Scientist: The target is a type II toxin-antitoxin system RelE/ParE family toxin from Alphaproteobacteria: MGYRFSEQALNDADALYQSSLDQFGPRAAERYFAFMLNAAQFAADHPLASPERTGSSIPLRVRYFGAHLLVYQTVEGGIVIQRIFHQNQDWFDLL

The starting nanobody, numbered sequentially along its chain, is: QVQLVESGGGLVQPGRSLRLSCAASGYSLRFVDAAWYRQAPGKQRELVASITALGGTNYADSVKGRFTISRDNGKNTVYLQMNSLKPEDTAVYYCNVNNNDYWGQGTQVTVSS

This is the structural model for those sequences.
């Protein structure tokens, strides 16, 4: 089971990576990026482990990592990661 | 706009080496998996090698020990080093990123005496 990132999710990931690099340096940024990618793979391997969230036009699920979360949907053969948000954002309103 | 440009193909004799490059523009490769596929005339496209964003690799049995996939995130490029080339390696080679999301146009590799 695999994952792919939407174009918006790639922009989110790049912004998070750059912010982490600027605030905490390259080693911390690479560790957090690896943490994010491991969470993406877990979600791809267990796509139904997280409950579906209501109130969107498509079925969306979330997987937390550190202070952030991946918003994803299931597809044939895996998942598509749609967005990456900080857990303190009103992320559902931003969808 | 996302563009993937393969290069490095050509005509070579058996036993020689080629290095394919897949340079991306408009798109960061840092967070995505990448792969090389190939398709010979009259055959289905097959996975040759893959590399995850974290650097894990996988190879088709027919190329293990001869081909090496690598990535350079600083140059936004994925490579396929092809050593000990055989006539059966003759194919169009395609770069793929983000798990089938984007494909290059392909580069021809021909191995012949």
């Amino acid at each position: 089971m695999g994952y792919r990132f939407s174009e918006q999710a790639l922009n989110d990931a790049d912004a998070l990576y750059q912010s982490s690099l600027d605030q905490f340096g390259p080693r911390a940024a690479e560790r957090y990026f690896a943490f994010m990618l491991n969470a993406a793979q877990f979600a791809a391997d267990h796509p139904l482990a997280s409950p579906e969230r209501t109130g969107s036009s498509i079925p969306l699920r979330v997987r937390y990592f550190g202070a952030h979360l991946l918003v994803y949907q299931t597809v044939e053969g895996g998942i598509v990661i749609q967005r990456i948000f900080h857990q303190n954002q009103d992320w559902f309103d931003l969808l | 706009q996302v563009q993937l440009v393969e290069s490095g193909g050509g005509l070579v004799q058996p036993g020689r080496s080629l290095r394919l490059s897949c340079a991306a523009s408009g798109y960061s490769l840092r967070f995505v998996d990448a792969a090389w596929y190939r398709q010979a005339p009259g055959k289905q496209r097959e996975l040759v090698a893959s590399i995850t964003a974290l650097g894990g690799t996988n190879y088709a049995d027919s190329v293990k020990g001869r081909f090496t996939i690598s990535r350079d995130n600083g140059k936004n490029t994925v490579y396929l080093q092809m050593n000990s080339l055989k006539p059966e390696d003759t194919a169009v080679y395609y770069c793929n990123v983000n798990n089938n999301d984007y494909w290059g146009q392909g580069t021809q590799v021909t191995v012949s005496s």

Colleague: Every structure here, and every gain, loss or neutral effect, is a computational estimate rather than a measurement.

Scientist: Does Arg30Trp in the binder's CDR1 increase binding, decrease it or leave it unchanged?

Colleague: A decrease is predicted. Arg30 forms a salt bridge with target Glu30, and both hydrogen-bonds to and rests against target Tyr17. Tryptophan lies against Tyr17 and Phe33 but makes neither polar link, and the aromatic contact apparently cannot compensate.

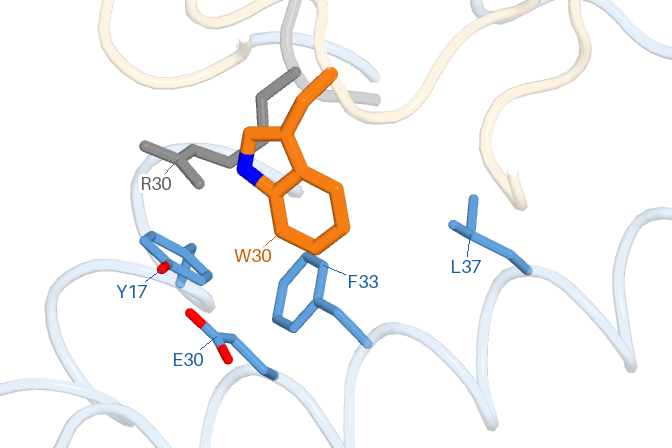
Arg30Trp beside target Tyr17, Glu30 and Phe33, with the old side chain gray, the new one orange and target residues blue. The close-ups each come from a single predicted structure, whose polar contacts are dashed; the text goes by what most predictions agree on, which may be fewer bonds.

Scientist: Is the Arg30Ser/Asp101Asn mutant expected to keep, gain or lose binding?

Colleague: It is likely to lose binding. Serine is short and makes no lasting target contact. In CDR3, Asp101 only grazes the target, whereas Asn101 touches and hydrogen-bonds to its Arg4; binder Tyr102 also gains a hydrogen bond to target Glu7. Losing arginine may outweigh those gains, though the two mutations aren't separated.

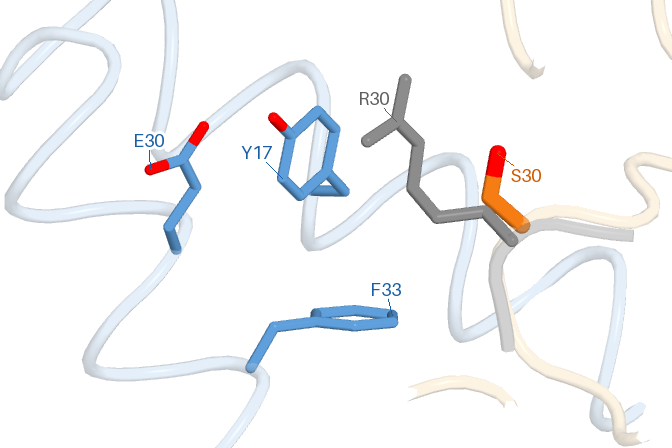
Arg30Ser near target Tyr17, Glu30 and Phe33.

Scientist: I'm thinking about Ala53Phe in CDR2. Worth it?

Colleague: Probably not; binding is predicted to fall sharply. Alanine's methyl group sits against target Leu37. With phenylalanine, no reliable binding arrangement emerges, so there are no new contacts to interpret. The ring may simply be too large for the space.

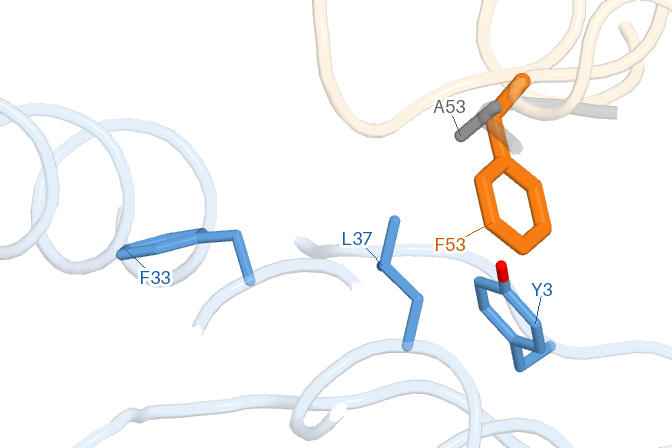
Ala53Phe near target Tyr3, Phe33 and Leu37.

Scientist: How would you classify the effect of Phe31Ile in CDR1?

Colleague: Decreased binding, by prediction. Phe31 spans target Leu10, Ala13, Asp14, Tyr17 and Phe33. Isoleucine gives up Asp14 and Tyr17 while reaching Phe5, Met36 and Leu37. Those partners should suit a hydrophobic side chain, so the contacts alone don't explain the loss.

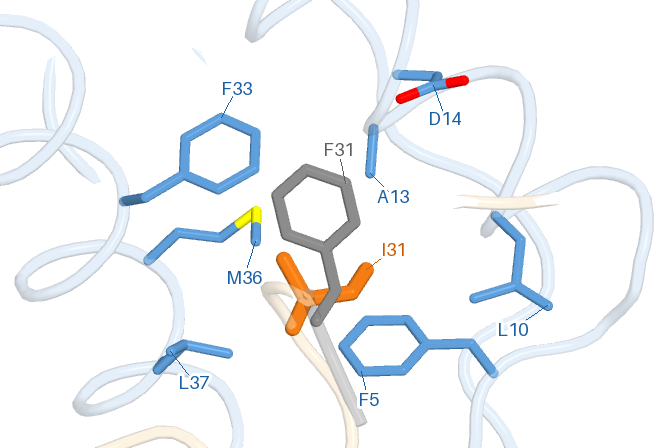
Phe31Ile among target Phe5, Leu10, Ala13, Asp14 and Phe33.

Scientist: Should the Arg30Tyr mutant keep, gain or lose binding?

Colleague: It is expected to lose binding. Like tryptophan, tyrosine leans on target Tyr17 and Phe33 without arginine's hydrogen bond or salt bridge. Every replacement so far lacks the charge pairing with target Glu30, which suggests a long, positive side chain suits this spot. The starting design remains the current lead.

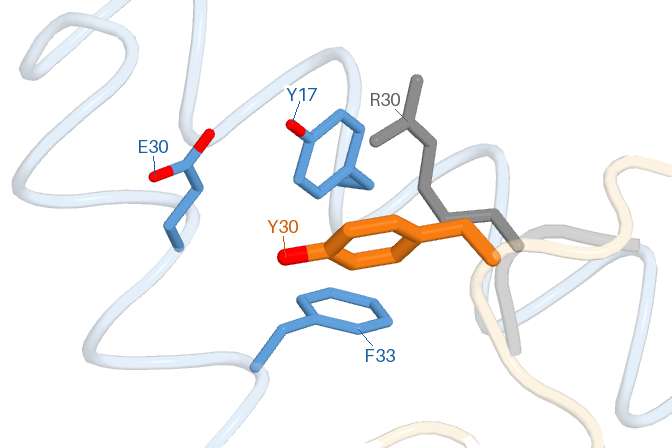
Arg30Tyr beside target Tyr17, Glu30 and Phe33.

Scientist: Is Tyr27Arg in CDR1 worth making?

Colleague: Probably, yes. A gain in binding is predicted. Tyrosine only rests on target Leu10. Arginine keeps that contact, adds salt bridges to Glu7 and Asp14, and hydrogen-bonds to Asn11, while binder Tyr102 gains a hydrogen bond to Glu7. It plausibly makes better use of the polar rim of this helix, and the mutant becomes the current lead.

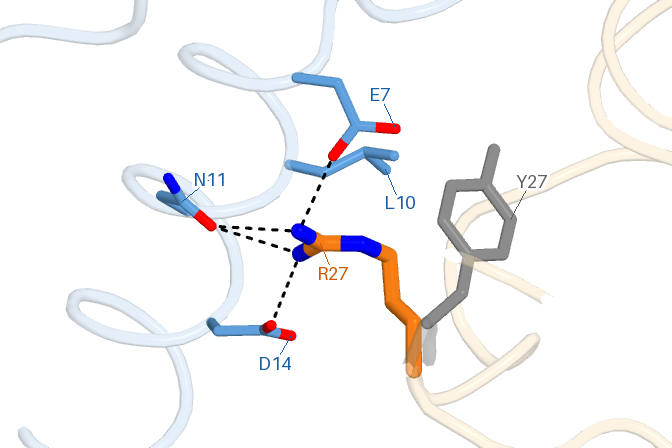
Tyr27Arg beside target Glu7, Leu10, Asn11 and Asp14.

Scientist: From there, does Arg27Ile raise binding, lower it or leave it unchanged?

Colleague: Predicted binding is about unchanged. Isoleucine retains only the contact with target Leu10, and binder Tyr102 loses its bond to Glu7. The contacts don't explain why that costs so little, but it warns against treating the salt bridges as essential. Arg27 stays.

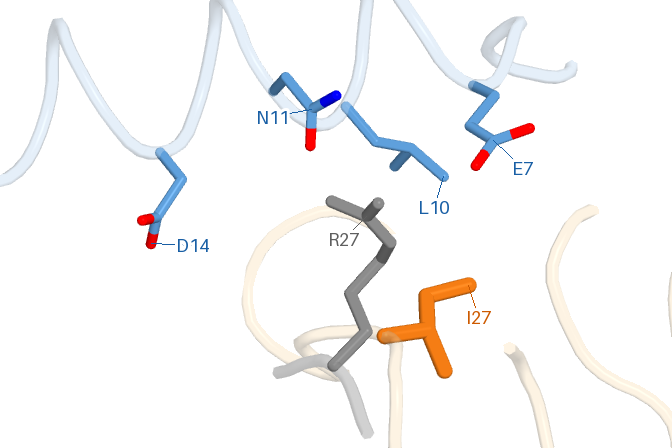
Arg27Ile beside target Glu7, Leu10, Asn11 and Asp14.

Scientist: Do you expect Phe31Pro/Gly56Ser to keep, gain or lose binding?

Colleague: It is likely to gain binding. In the current lead, Phe31 touches target Phe5, Ala13, Asp14, Tyr17, Phe33 and Met36; proline keeps just Phe5, Ala13 and Phe33. Position 56, in CDR2, has no stable contact either way. The backbone of binder Gln1 gains a hydrogen bond to target Glu7, and Arg30 trades its hydrogen bond to Tyr17 for contact with Phe33.

Proline might stiffen CDR1 in a useful shape, but neither mutation can take the credit alone. Both carry forward into the current lead.

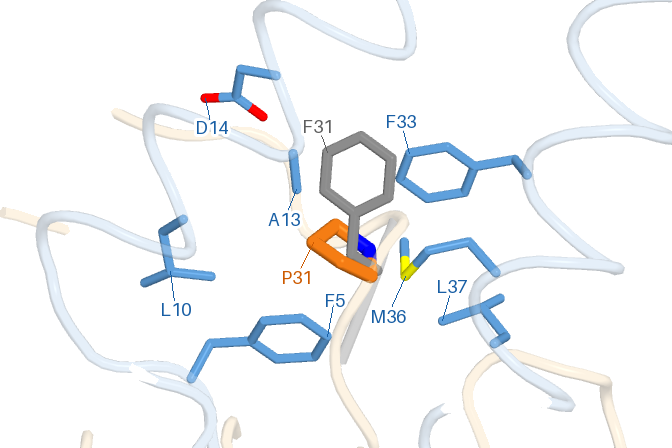
Phe31Pro among target Phe5, Ala13, Asp14, Phe33 and Met36.

Scientist: What about Pro31Asn next? Worth it?

Colleague: Probably not; a large drop in binding is predicted. Asparagine still touches target Ala13 and Phe33 and adds a hydrogen bond to Asp14, but loses Phe5. Putting a polar amide into this largely hydrophobic patch, and releasing proline's backbone constraint, may cost more than the new bond returns.

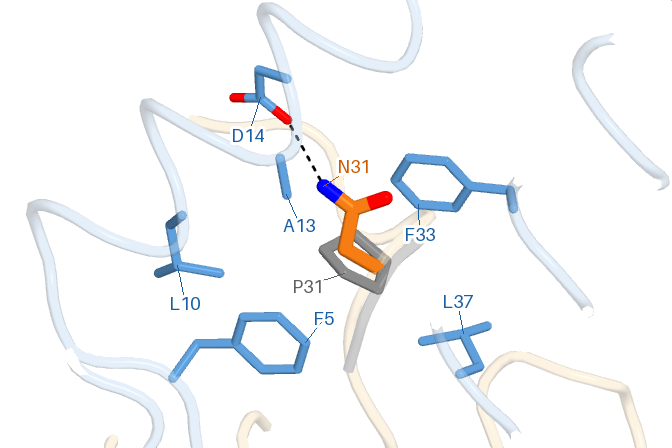
Pro31Asn near target Phe5, Ala13, Asp14 and Phe33.

Scientist: Classify Leu54Phe/Asp101Leu for me: increased, decreased or unchanged binding?

Colleague: Greatly decreased, according to the prediction. In CDR2, phenylalanine meets the same target residues as leucine: Ala34, Leu37 and Asn38. Position 101 only brushes target Phe5 before and after, and binder Val32 gains contact with Phe5. These contacts don't account for the drop, and either mutation could be responsible.

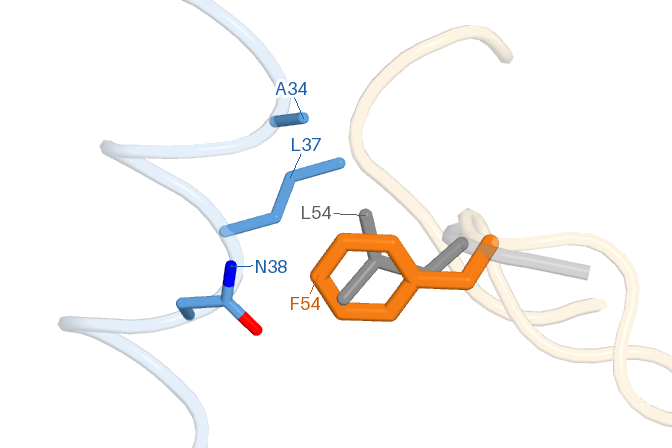
Leu54Phe against target Ala34, Leu37 and Asn38.

Scientist: Is the Asp33Ile/Asn98Val mutant likely to keep, gain or lose binding?

Colleague: A heavy loss is expected, with the nanobody docking differently. In the current lead, CDR1's Asp33 skims target Tyr3, while CDR3's Asn98 rests on Arg4 and hydrogen-bonds to the backbone of Phe5. In the mutant, Ile33 meets target Tyr17 and Phe33, and Val98 meets Phe33 and Ala34. Valine's side chain cannot hydrogen-bond, so an anchor to the target's strand may be gone, although both mutations could contribute.

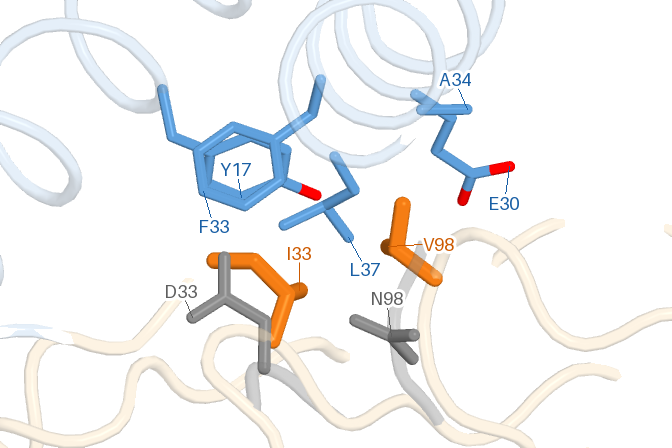
Asp33Ile/Asn98Val near target Tyr17, Phe33 and Ala34, with the earlier binder superimposed on the mutant's pose.

Scientist: I'm considering Val32Phe in CDR1. Is it worthwhile?

Colleague: Probably not; predicted binding falls steeply. Valine lightly touches target Phe5 and Leu10, and phenylalanine settles against Leu10. Binder Pro31 swaps target Ala13 for Leu10, Arg27 gains a hydrogen bond to Leu10's backbone, and Asp101 forms a salt bridge with Arg4. The bulky ring may push the loop out of its preferred fit despite those additions.

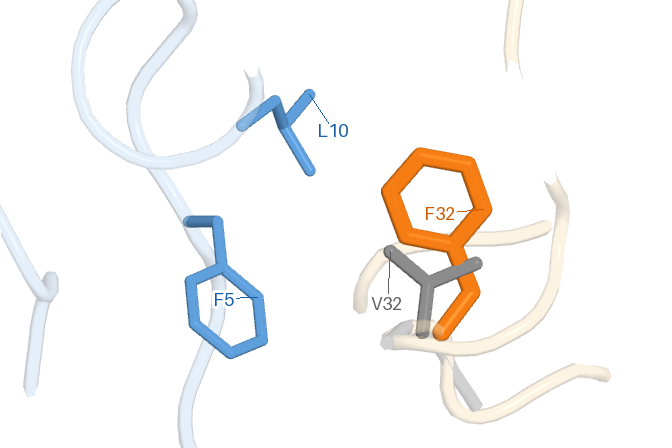
Val32Phe beside target Phe5 and Leu10.

Scientist: Does Ala53Val increase binding, decrease it or make no difference?

Colleague: A large decrease is predicted. Valine touches target Leu37 as alanine does, but neighbouring Leu54 in the binder loses its own contact with Leu37. Binder Asp101 gains a salt bridge to Arg4, to no overall benefit. Together with the phenylalanine mutant, this suggests position 53 has little room beyond a methyl group.

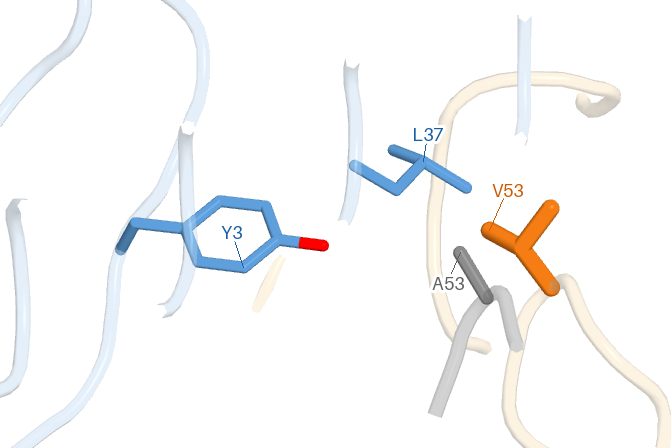
Ala53Val near target Tyr3 and Leu37.

Scientist: Would Arg27His be expected to keep, gain or lose binding?

Colleague: It is likely to gain binding. Arginine's salt bridges to target Glu7 and Asp14 disappear. Histidine hydrogen-bonds to Glu7 and Asn11 and nestles against both, as well as Leu10. A compact polar ring may fit this stretch of helix more closely than a long, flexible chain. His27 joins the current lead.

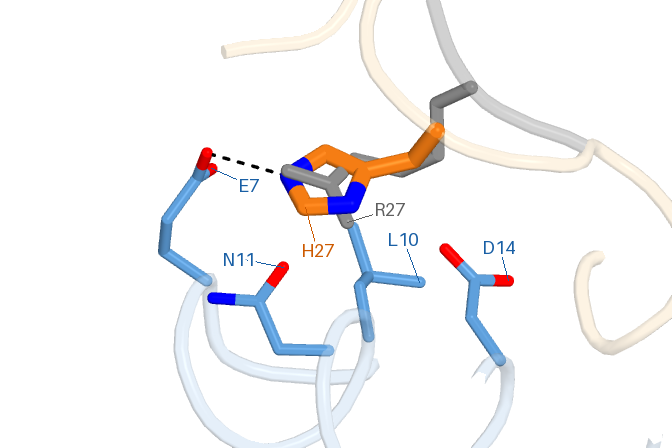
Arg27His beside target Glu7, Leu10, Asn11 and Asp14.

Scientist: How about Tyr102Trp in CDR3? Worth it?

Colleague: Not for binding; little change is expected. Tyrosine's hydrogen bond to target Glu7 gives way to tryptophan lying against Glu7 and Leu10. Binder Pro31 gains contact with Leu10 and Asp101 pairs with Arg4, while His27 sits less snugly against Asn11. The exchanges seem to cancel, and Tyr102 stays.

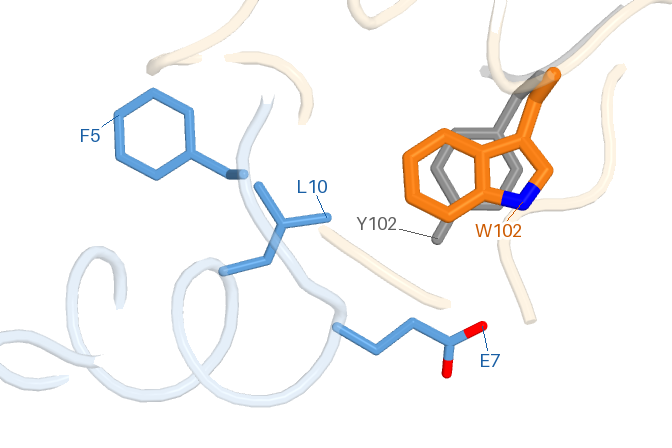
Tyr102Trp near target Phe5, Glu7 and Leu10.

Scientist: Which way does His27Tyr move binding: up, down or neither?

Colleague: Down, by prediction. Tyrosine covers the same target residues, Glu7, Leu10 and Asn11, but makes neither of histidine's hydrogen bonds. Binder Tyr102 also loses its bond to Glu7. The larger ring appears less able to place a polar group where this surface can use it.

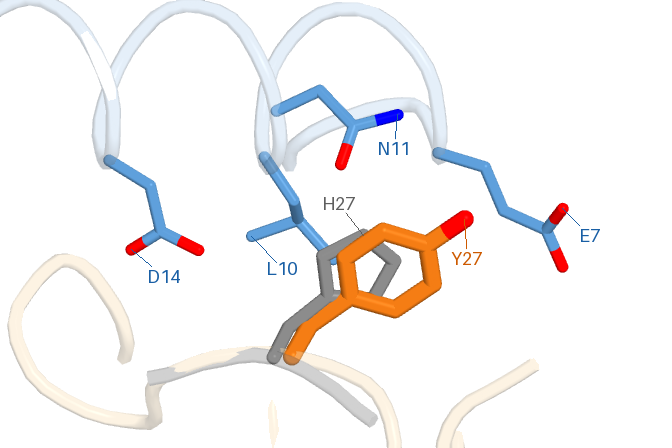
His27Tyr beside target Glu7, Leu10, Asn11 and Asp14.

Scientist: Should Ser28Val/Asn98Ser keep, gain or lose binding?

Colleague: It is expected to lose a great deal. In CDR1, valine turns serine's glancing contact with target Asp14 into a firmer one, and Pro31 gains Leu10, but His27 loses Asn11. Ser98 has no steady hold on the target. Binder Asn99 takes over Asn98's contacts with Arg4 and the Phe5 backbone, abandoning its own hydrogen bond to the Tyr3 backbone. That again suggests the strand needs both asparagines, though position 98 never changes alone.

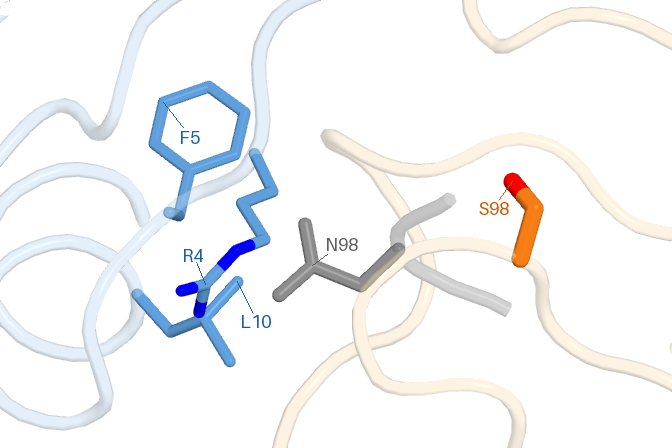
Asn98Ser near target Arg4, Phe5 and Leu10.

Scientist: I'm thinking about Ser28Asn/Asp33Ala. Worth it?

Colleague: Not for binding; it is predicted to stay about level. Asn28 only grazes target Leu10 and Asp14, and Ala33 drops aspartate's faint contact with Tyr3. Binder Pro31 gains a backbone hydrogen bond to Tyr3 and contact with Leu10, and Val32 settles on Phe5. His27 loses its Glu7 bond and its close fit against Asn11, perhaps offsetting those gains.

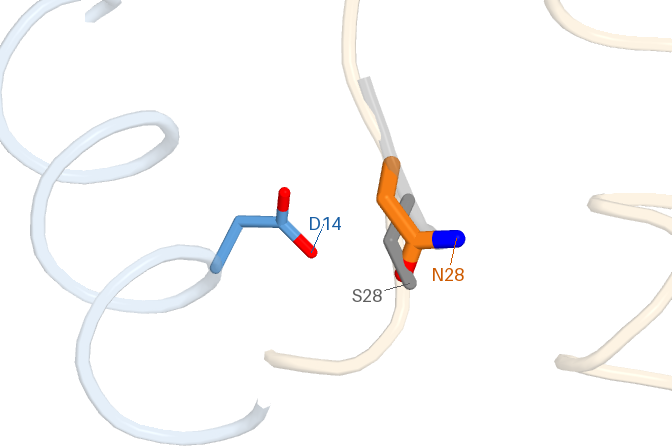
Ser28Asn near target Asp14.

Scientist: And Ser28Asn alone: increased, decreased or unchanged?

Colleague: Essentially unchanged in the prediction. Asparagine again skims target Leu10 and Asp14, binder Val32 gains Phe5, and His27 loses the same contacts. So Asp33Ala seems to matter little alongside Asn28, and His27's bond to Glu7 probably isn't the whole of its advantage. The current lead stands.

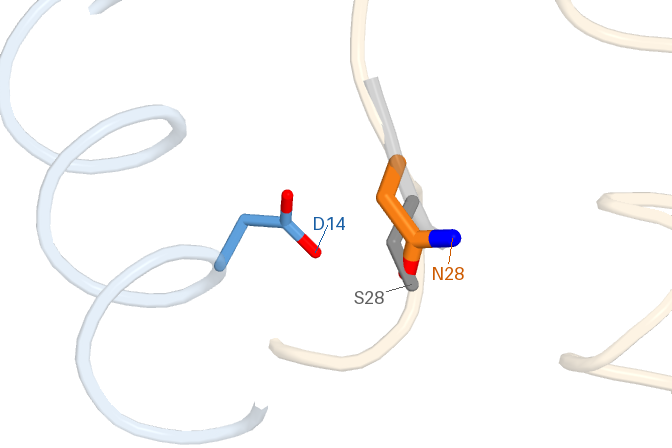
Ser28Asn as a single mutation near target Asp14.

Scientist: Which design comes out best overall?

Colleague: The Tyr27His/Phe31Pro/Gly56Ser mutant, which has a confidently modelled interface and is predicted to bind far better than the start: QVQLVESGGGLVQPGRSLRLSCAASGHSLRPVDAAWYRQAPGKQRELVASITALGSTNYADSVKGRFTISRDNGKNTVYLQMNSLKPEDTAVYYCNVNNNDYWGQGTQVTVSS

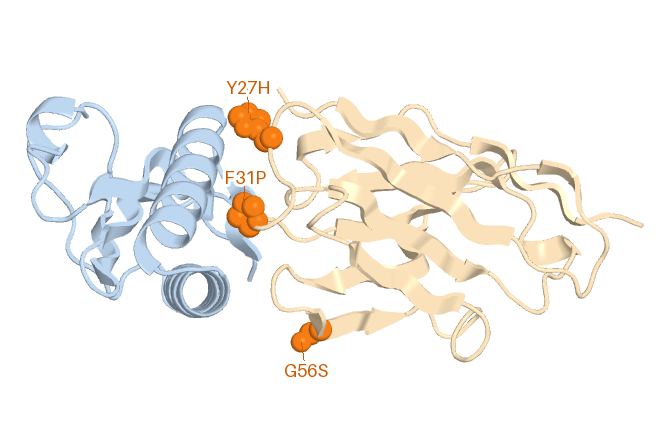
The whole final complex, with the target pale blue, the binder pale orange and side chains that differ from the start as orange spheres.

Scientist: So what does this target want from a binder?

Colleague: Along its helices, the predictions favor a close fit with well-placed polar groups. At binder position 27, histidine does best against target Glu7, Leu10 and Asn11, with Tyr102 and the Gln1 backbone also bonding to Glu7. Position 30 favors arginine, pairing with target Glu30 beside Tyr17 and Phe33. Proline at 31 fits against target Phe5, Ala13 and Phe33, though its predicted gain comes together with Ser56. Near target Leu37, the predictions favor a small alanine at 53 and keeping leucine at 54. Along the target's strand, they favor Asn98 and Asn99, which hydrogen-bond to the Phe5 and Tyr3 backbones.

They argue against extra bulk at binder positions 32 and 53, aromatic replacements at 30, asparagine at 31, and combinations that remove Asn98. Added contacts, even salt bridges, do not reliably improve predicted binding, so a mutation should also be judged by what it does to its neighbours.